Designing a minibinder for a Ruminobacter lipoic acid-binding regulatory protein

The target is the lipoic acid-binding regulatory protein from Ruminobacter.

Target sequence: MTDNTNAPEKEEPKLEELIQFPAKLTFKFIGNNNDAVEGIIKTFFDEKLAIGSQISEGRKSRTGKYVTFNVSATVNDKETLHRIYNEGAELPHVQHVL

Starting binder sequence: SPERHDLTFLTLLETYKNAGVEEKKLEKIIDEAIDEVMSNPEIQKMFEGVKPGSPEEKKQMKNLIAEAVKVAGERLEAYKARLANQ

Backbone model:
Amino acid sequence: MTDNTNAPEKEEPKLEELIQFPAKLTFKFIGNNNDAVEGIIKTFFDEKLAIGSQISEGRKSRTGKYVTFNVSATVNDKETLHRIYNEGAELPHVQHVL
Amino acid sequence: SPERHDLTFLTLLETYKNAGVEEKKLEKIIDEAIDEVMSNPEIQKMFEGVKPGSPEEKKQMKNLIAEAVKVAGERLEAYKARLANQ
């Protein structure tokens, strides 16, 4: 928290003011292009977060190394939103959540 | 902070949705920005020599996404300006 005090204005003060929970949000999970990553993301939402999700495979990177999954879910509070970004980014084969 | 940057696409999406841009157009502009950045050969060279699964791979992915956020923001602002001028 204190490591990046007064982070750039454009990101920090706006998010929680922009979203009225509960909110249906779509996340993009960028992962390694393998057979396991979609199931890992689905299990994260179904079991760890216990919220329903709809996942569709999006585009692959030019080299085919990465794939984007579009994950839609109704998020009930900002704490769950932060869990999706923080814990989702640490899932095996997941490189980024946006 | 990295967490703040990771939320920037959601902030862009909600900002322009609240400004009246239709959701499908927002998603299309964002998807195209990601595609352009992910497909750029100069950016792909940034991943050469980076070990799969390493912390450096994740850091380079964050840098690549930060670039995509800039592109998406520029396009969303241009689109909003076009709507205001119609």

All structures and outcomes described here are computational predictions about the binding interface, not measurements.

The first variant makes the changes Ser1His + His5Tyr in the binder's opening loop, where Ser1 grazes target Asn4 and His5 has no stable partner. Predicted affinity is essentially unchanged, so the starting design remains the running best. Neither new side chain settles against the target, which probably explains why two added rings count for so little.

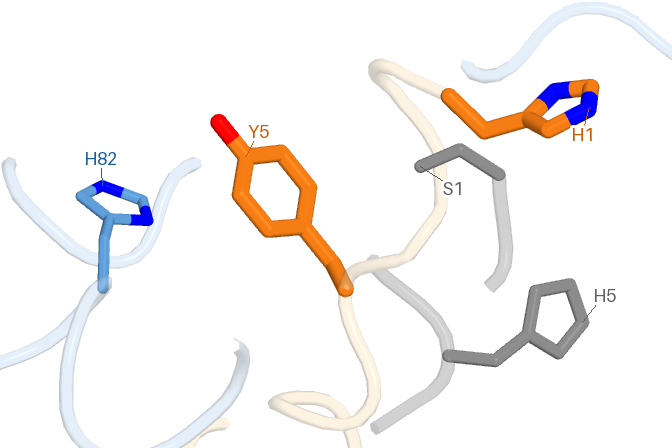
Ser1His + His5Tyr near target His82, with old side chains in gray, new ones in orange and target residues in blue. Dashes in these pictures mark polar contacts in a single prediction; the text goes by what most predictions agree on, which may be fewer bonds.

Arg4Leu + Lys58Met removes two positive charges from the binder. Arg4 forms a salt bridge with target Glu12, and Lys58, in helix 4, hydrogen-bonds to the backbone of target Ala89 and Val94. The variant ranks lower and is set aside. Its placement on the target is too uncertain for new contacts to be read. Nonpolar side chains cannot replace those polar bonds, which may matter, but the cost cannot be assigned to either change.

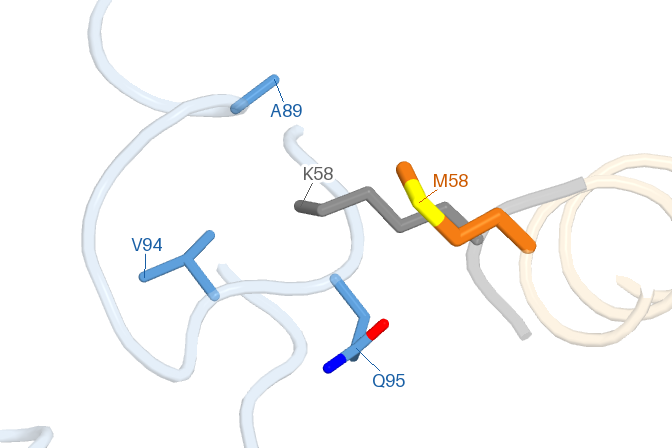
Lys58Met beside target Ala89, Val94 and Gln95.

In Glu14Phe + Glu27Gln, the first glutamate sits in binder helix 1 against target Leu18 and Ile19, while the second, in helix 2, has no regular partner. The pair is predicted to strengthen binding and becomes the running best. Phe14 keeps both neighbors and reaches target Leu25, which binder Leu10 gives up, while Gln27 stays unengaged. An aromatic ring should suit this hydrophobic patch better than a carboxylate, which is costly to strip of water. That is a plausible explanation, although Phe14 is not tested alone.

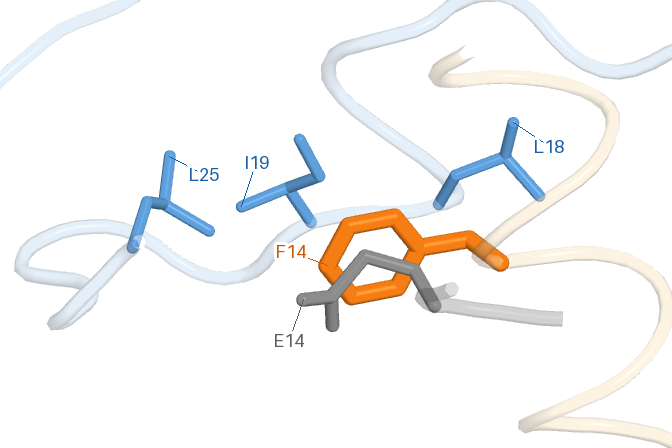
Glu14Phe among target Leu18, Ile19 and Leu25.

Arg4Gln returns to the binder's opening loop, where Arg4 now rests against target His82. The variant ranks about level with the running best and is not kept. Gln4 finds no lasting contact, suggesting that the arginine contributes little in this design.

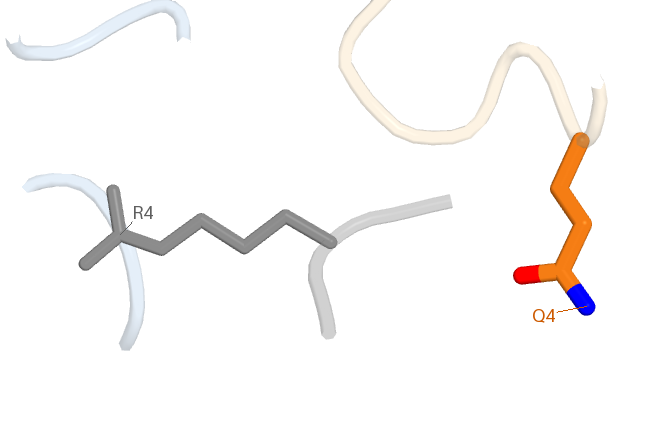
Arg4Gln, with the old binder overlaid on the new pose and no target residue near enough to draw.

Pro41Leu + Gln44Asp alters binder helix 3. Pro41 lies against target Arg62, and Gln44 touches and hydrogen-bonds to target Thr63. Predicted affinity holds steady, and the running best stands. Leu41 still meets target Arg62, and Asp44 still meets target Thr63, though without the hydrogen bond. The preserved packing may be enough to keep the balance.

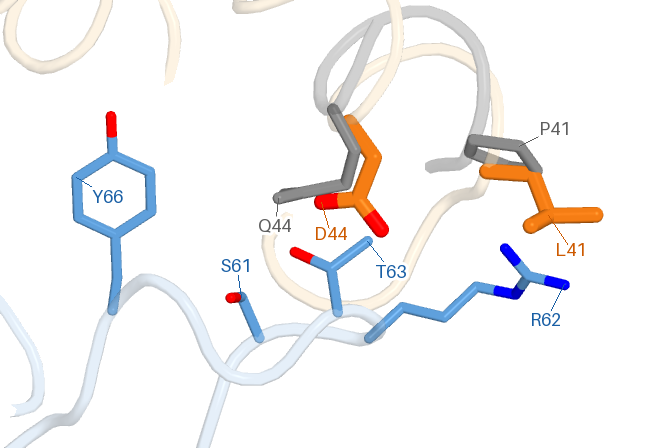
Pro41Leu + Gln44Asp with target Ser61, Arg62, Thr63 and Tyr66.

Pro41Tyr + Lys62Gln replaces the same proline beside target Arg62, along with a helix 4 lysine that leans on target His96. This combination is computed to be unfavorable. Tyr41 only brushes target Arg62, and Gln62 has no stable partner. Binder Phe47 and Glu57 also lose their packing against target Tyr66 and Gln95, respectively, so the likely cause is a general loosening that either change could start.

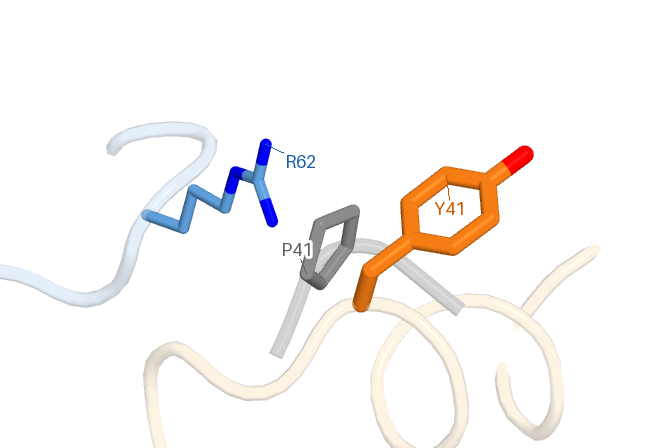
Pro41Tyr next to target Arg62.

His5Asn + Phe9Tyr changes an unengaged binder loop residue and a helix 1 ring that rests on target Leu98. Predicted affinity rises sharply, and both changes join the running best. Asn5 lies against target His96 and hydrogen-bonds to it, while Tyr9 keeps the contact with target Leu98. Hydrogen bonds also appear from binder Gln27 to target Lys28 and from the backbone of binder Ser39 to target Arg62, although binder Leu7 leaves target Tyr85. The added polar bonds may explain the gain, but the two changes cannot be credited separately.

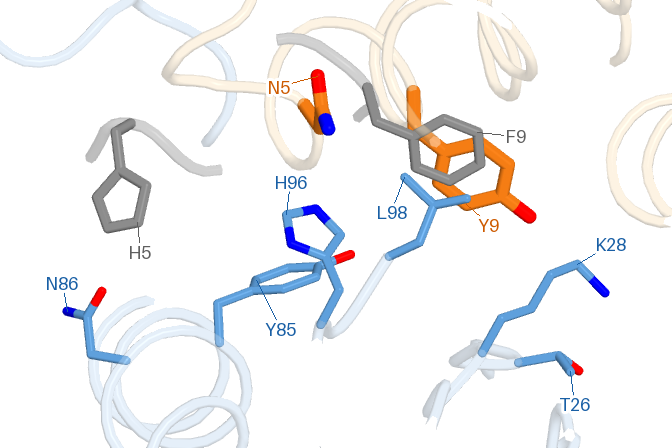
His5Asn + Phe9Tyr with target Thr26, Lys28, Tyr85, Asn86, His96 and Leu98.

Asp6Glu + Glu57Ala involves two acidic binder residues. Asp6, in the opening loop, touches target Tyr85. Glu57, in helix 4, forms a salt bridge with target Lys65, hydrogen-bonds to target Tyr66, and sits against both that ring and target Gln95. The variant is expected to reduce affinity. Glu6 retains its neighbor, but Ala57 scarcely reaches target Tyr66, and binder Leu10 loses target Leu15. The loss of the polar network around position 57 is the likelier cause, since a methyl group can replace none of it.

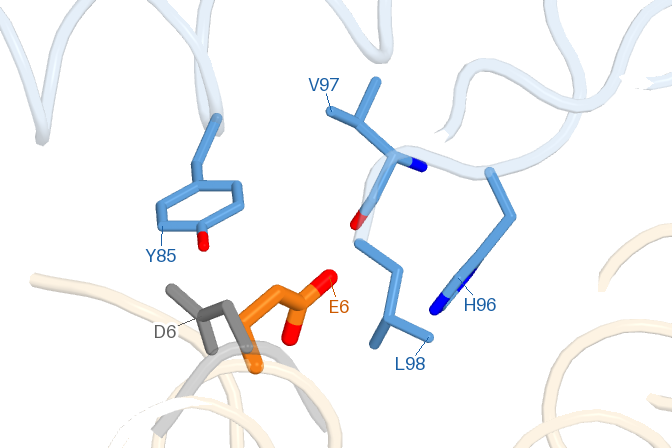
Asp6Glu near target Tyr85, His96, Val97 and Leu98.

Met38Ile is a single change in binder helix 2, where methionine lies against target Tyr66. It is predicted to weaken binding greatly. Ile38 makes only glancing contact with target Ile30, Tyr66 and Thr68, and a new contact between binder Ile34 and target Leu98 does not compensate. Methionine and isoleucine are both hydrophobic, so shape is the probable issue: isoleucine branches near the backbone and lacks methionine's flexible reach.

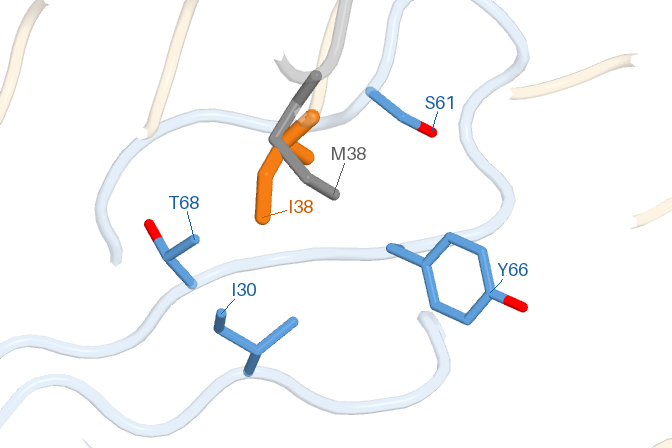
Met38Ile with target Ile30, Ser61, Tyr66 and Thr68.

Met61Asn replaces a methionine in binder helix 4 that nestles among target Ile30, Tyr66 and Gln95. The variant ranks far lower. Asn61 keeps just a faint contact with target Gln95, the binder shifts, and its contacts from Asn5 to target His96 and from Gln27 and Ile34 to target Lys28 disappear. A short polar amide probably cannot fill this largely hydrophobic site, which seems to help position the whole binder.

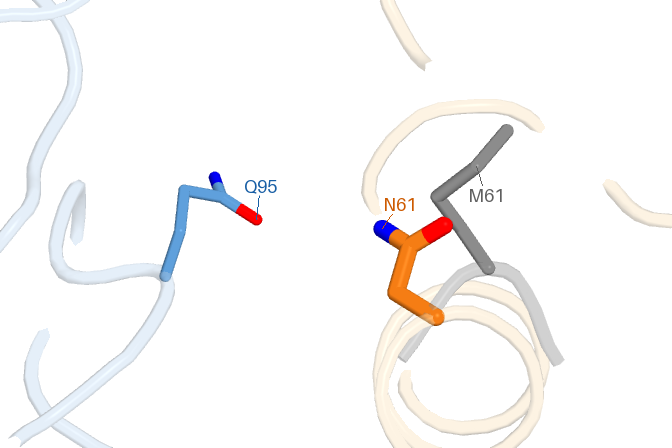
Met61Asn beside target Gln95, with the old binder overlaid on the new pose.

Phe14Ser + Lys58Ile exchanges the binder ring that now covers target Ile19 and Leu25, and the lysine bonded to the backbone of target Ala89 and Val94. Predicted affinity falls steeply. Ser14 merely skims target Leu15, and Ile58 has no regular partner. The binder moves, and its Asn5, Phe47 and Met61 lose packing against target His96, Tyr66 and Ile30, respectively. Uncovering the hydrophobic patch is a plausible cause, though the missing lysine bonds may contribute.

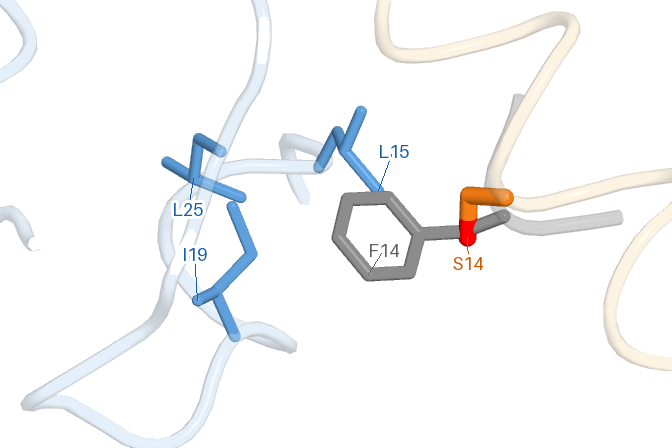
Phe14Ser with target Leu15, Ile19 and Leu25.

Ile34Trp enlarges a residue in binder helix 2 that touches target Lys28. The change is expected to enhance affinity and is carried into the running best. Trp34 spans target Lys28, Ile30, Thr68 and Leu98 and hydrogen-bonds to the threonine. As the binder repositions, Tyr9 meets target Lys28, Leu10 meets target Phe27, and Asn18 bonds to the backbone of target Leu18. In exchange, binder Asn5 and Asp6 lose their packing, and Gln27 its hydrogen bond. The indole probably helps by pairing a broad hydrophobic face with a hydrogen-bond donor.

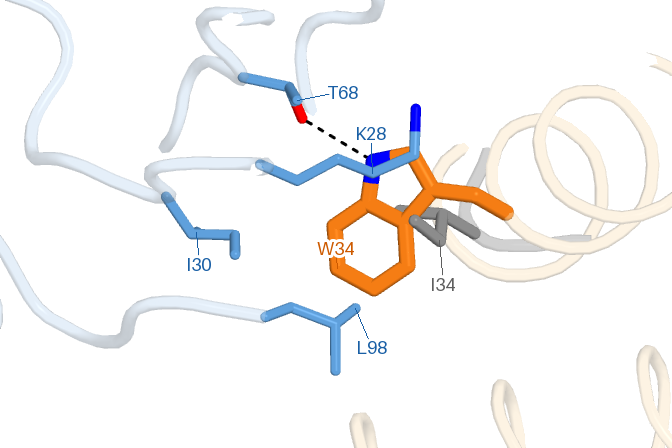
Ile34Trp among target Lys28, Ile30, Thr68 and Leu98.

Leu7Glu puts a charge on a binder loop residue that currently has no stable target contact. It is computed to be unfavorable. Glu7 reaches target Leu15, and binder Asp6 and Ile65 pick up target Tyr85 and Ile30, but the contacts just gained by binder Tyr9, Leu10 and Asn18 vanish. A carboxylate beside a leucine is a poor match and may disturb the seating of helix 1.

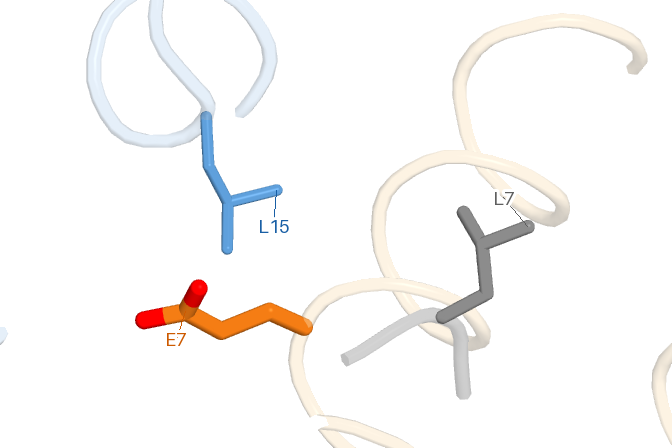
Leu7Glu beside target Leu15, with the old binder overlaid on the new pose.

In Gln44Glu + Val69Leu, the binder's glutamine starts against target Arg62, and its helix 4 valine lightly touches target Leu98. The pair ranks lower than the running best. Glu44 hydrogen-bonds to the backbone of target Arg62 and Thr63 and to the threonine's side chain, while Leu69 is unengaged. Binder Asp6 and Tyr9 gain contacts, but Leu10 loses target Phe27 and Glu57 loses its bond to target Gln95. Those losses may outweigh the new bonds.

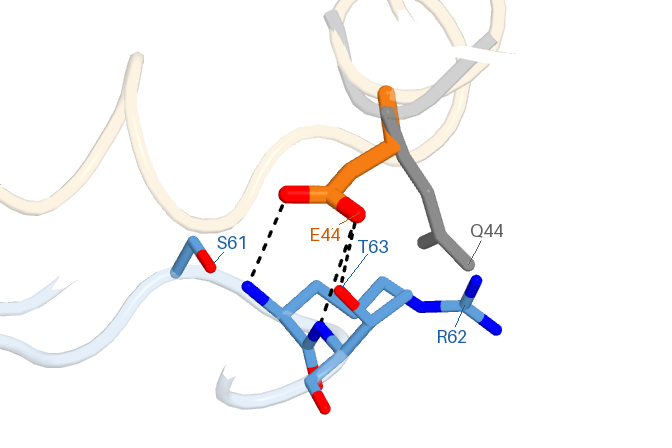
Gln44Glu, from the variant with Val69Leu, near target Ser61, Arg62 and Thr63.

Gln44Glu alone isolates the change to the binder glutamine beside target Arg62. Predicted affinity falls by a large margin. Yet Glu44 lies along target Ser61, Arg62 and Thr63 with hydrogen bonds to each, and binder Asp35 gains a salt bridge with target Arg59. These contacts do not explain the result. Partly burying a charge may cost more than the bonds repay, although aspartate here is tolerated alongside Pro41Leu in an earlier design.

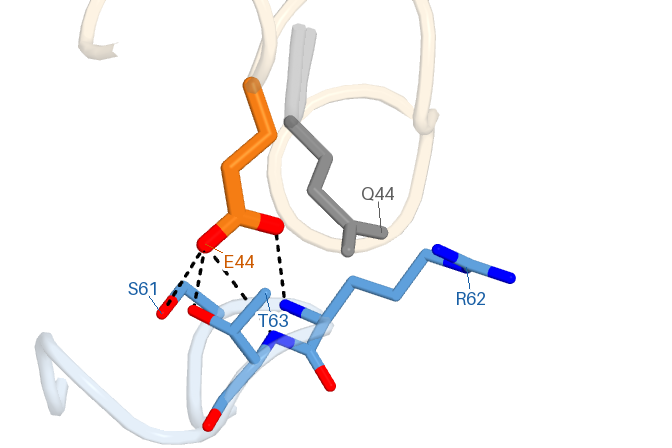
Gln44Glu alone, with target Ser61, Arg62 and Thr63.

Thr8Ile + Gln44Glu combines that same change beside target Arg62 with one at a binder loop threonine that grazes target Leu98. The result is computed to be strongly unfavorable. Ile8 has no lasting partner, and Glu44 forms a salt bridge with target Arg62. Binder Asp6 and Lys58 gain contacts, while Leu10 and Asn18 let go of target Phe27 and Leu18. Given its effect alone, Glu44 is the probable cause despite the attractive charge pairing.

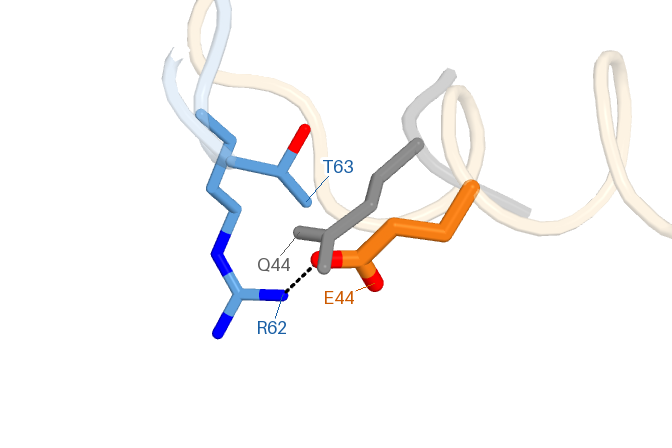
Gln44Glu, from the variant with Thr8Ile, near target Arg62 and Thr63.

Asp6Ser + Lys62Ala changes two binder residues that have no stable target partner in the running best. Together they are predicted to weaken binding. Ser6 touches target Tyr85 and bonds to the backbone of target Val97. Ala62 hardly reaches target His96, which binder Pro2 and Asn5 now engage. However, binder Leu10, Asn18 and Gln44 lose target Phe27, Leu18 and Arg62, respectively. The opening loop may be attaching at the expense of helix 1.

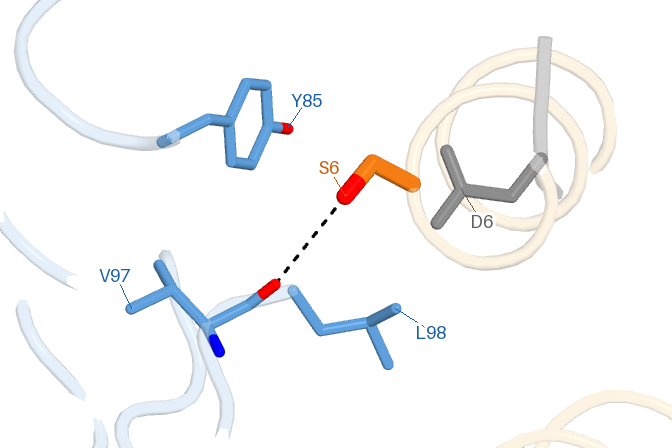
Asp6Ser, from the variant with Lys62Ala, near target Tyr85, Val97 and Leu98.

Asp6Ser + Phe47Met replaces the same unengaged aspartate and a ring in binder helix 3 that rests on target Tyr66. This variant ranks much lower. Ser6 makes the same contacts as before, Met47 still meets target Tyr66, and binder Asn5 and Asp35 gain polar bonds. Binder Leu10 and Asn18 again lose target Phe27 and Leu18, and Trp34 also loses target Leu98. The larger drop hints that methionine is a poor substitute for ring-against-ring packing, though neither change is isolated.

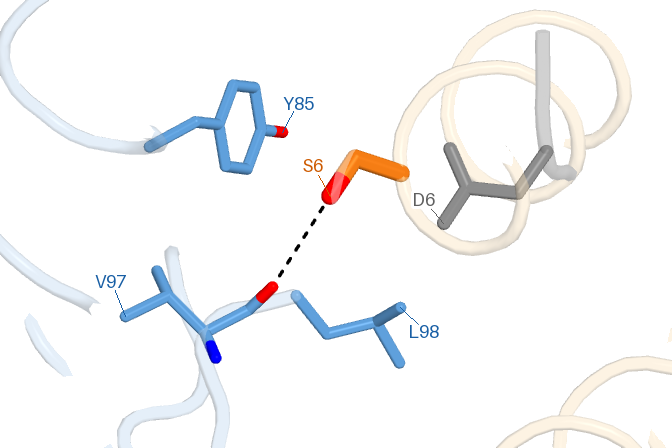
Asp6Ser, from the variant with Phe47Met, near target Tyr85, Val97 and Leu98.

The overall best design carries His5Asn + Phe9Tyr + Glu14Phe + Glu27Gln + Ile34Trp. It ranks far higher than the starting design, and its interface is predicted with confidence.

Final binder sequence: SPERNDLTYLTLLFTYKNAGVEEKKLQKIIDEAWDEVMSNPEIQKMFEGVKPGSPEEKKQMKNLIAEAVKVAGERLEAYKARLANQ

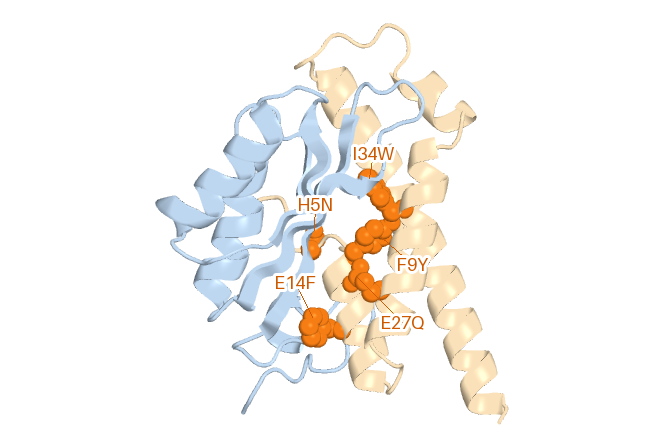
The whole final complex, with the target in pale blue, the binder in pale orange and the changed side chains as orange spheres.

Against this target, the predictions favor large, well-fitted side chains on two mostly hydrophobic surfaces. On the first, binder Leu10 covers target Leu15, Leu25, Phe27 and Tyr85, and an aromatic Phe14 covers target Leu18, Ile19 and Leu25. On the second, around target Ile30, Tyr66 and Leu98, the binder does best with tryptophan at 34 and methionine at 61, supported by rings at 9 and 47 and by Ile65. Binder position 38 favors a flexible methionine, which ends up against target Arg59 and Ser61. Polar links complete the interface, from binder Asp31 to target Lys28, Glu57 to target Tyr66 and Gln95, and Asn18 to the backbone of target Leu18. Binder Asn5 and Tyr9 are supported only as a pair.

The predictions argue most clearly against isoleucine at binder position 38, asparagine at 61, and glutamate at 44 or 7. Paired changes also caution against shrinking Phe14 or Glu57 and against replacing Phe47, Lys58 or Lys62. Extra hydrogen bonds and salt bridges do not reliably raise predicted affinity, so the favored designs add them only while keeping the hydrophobic packing in place.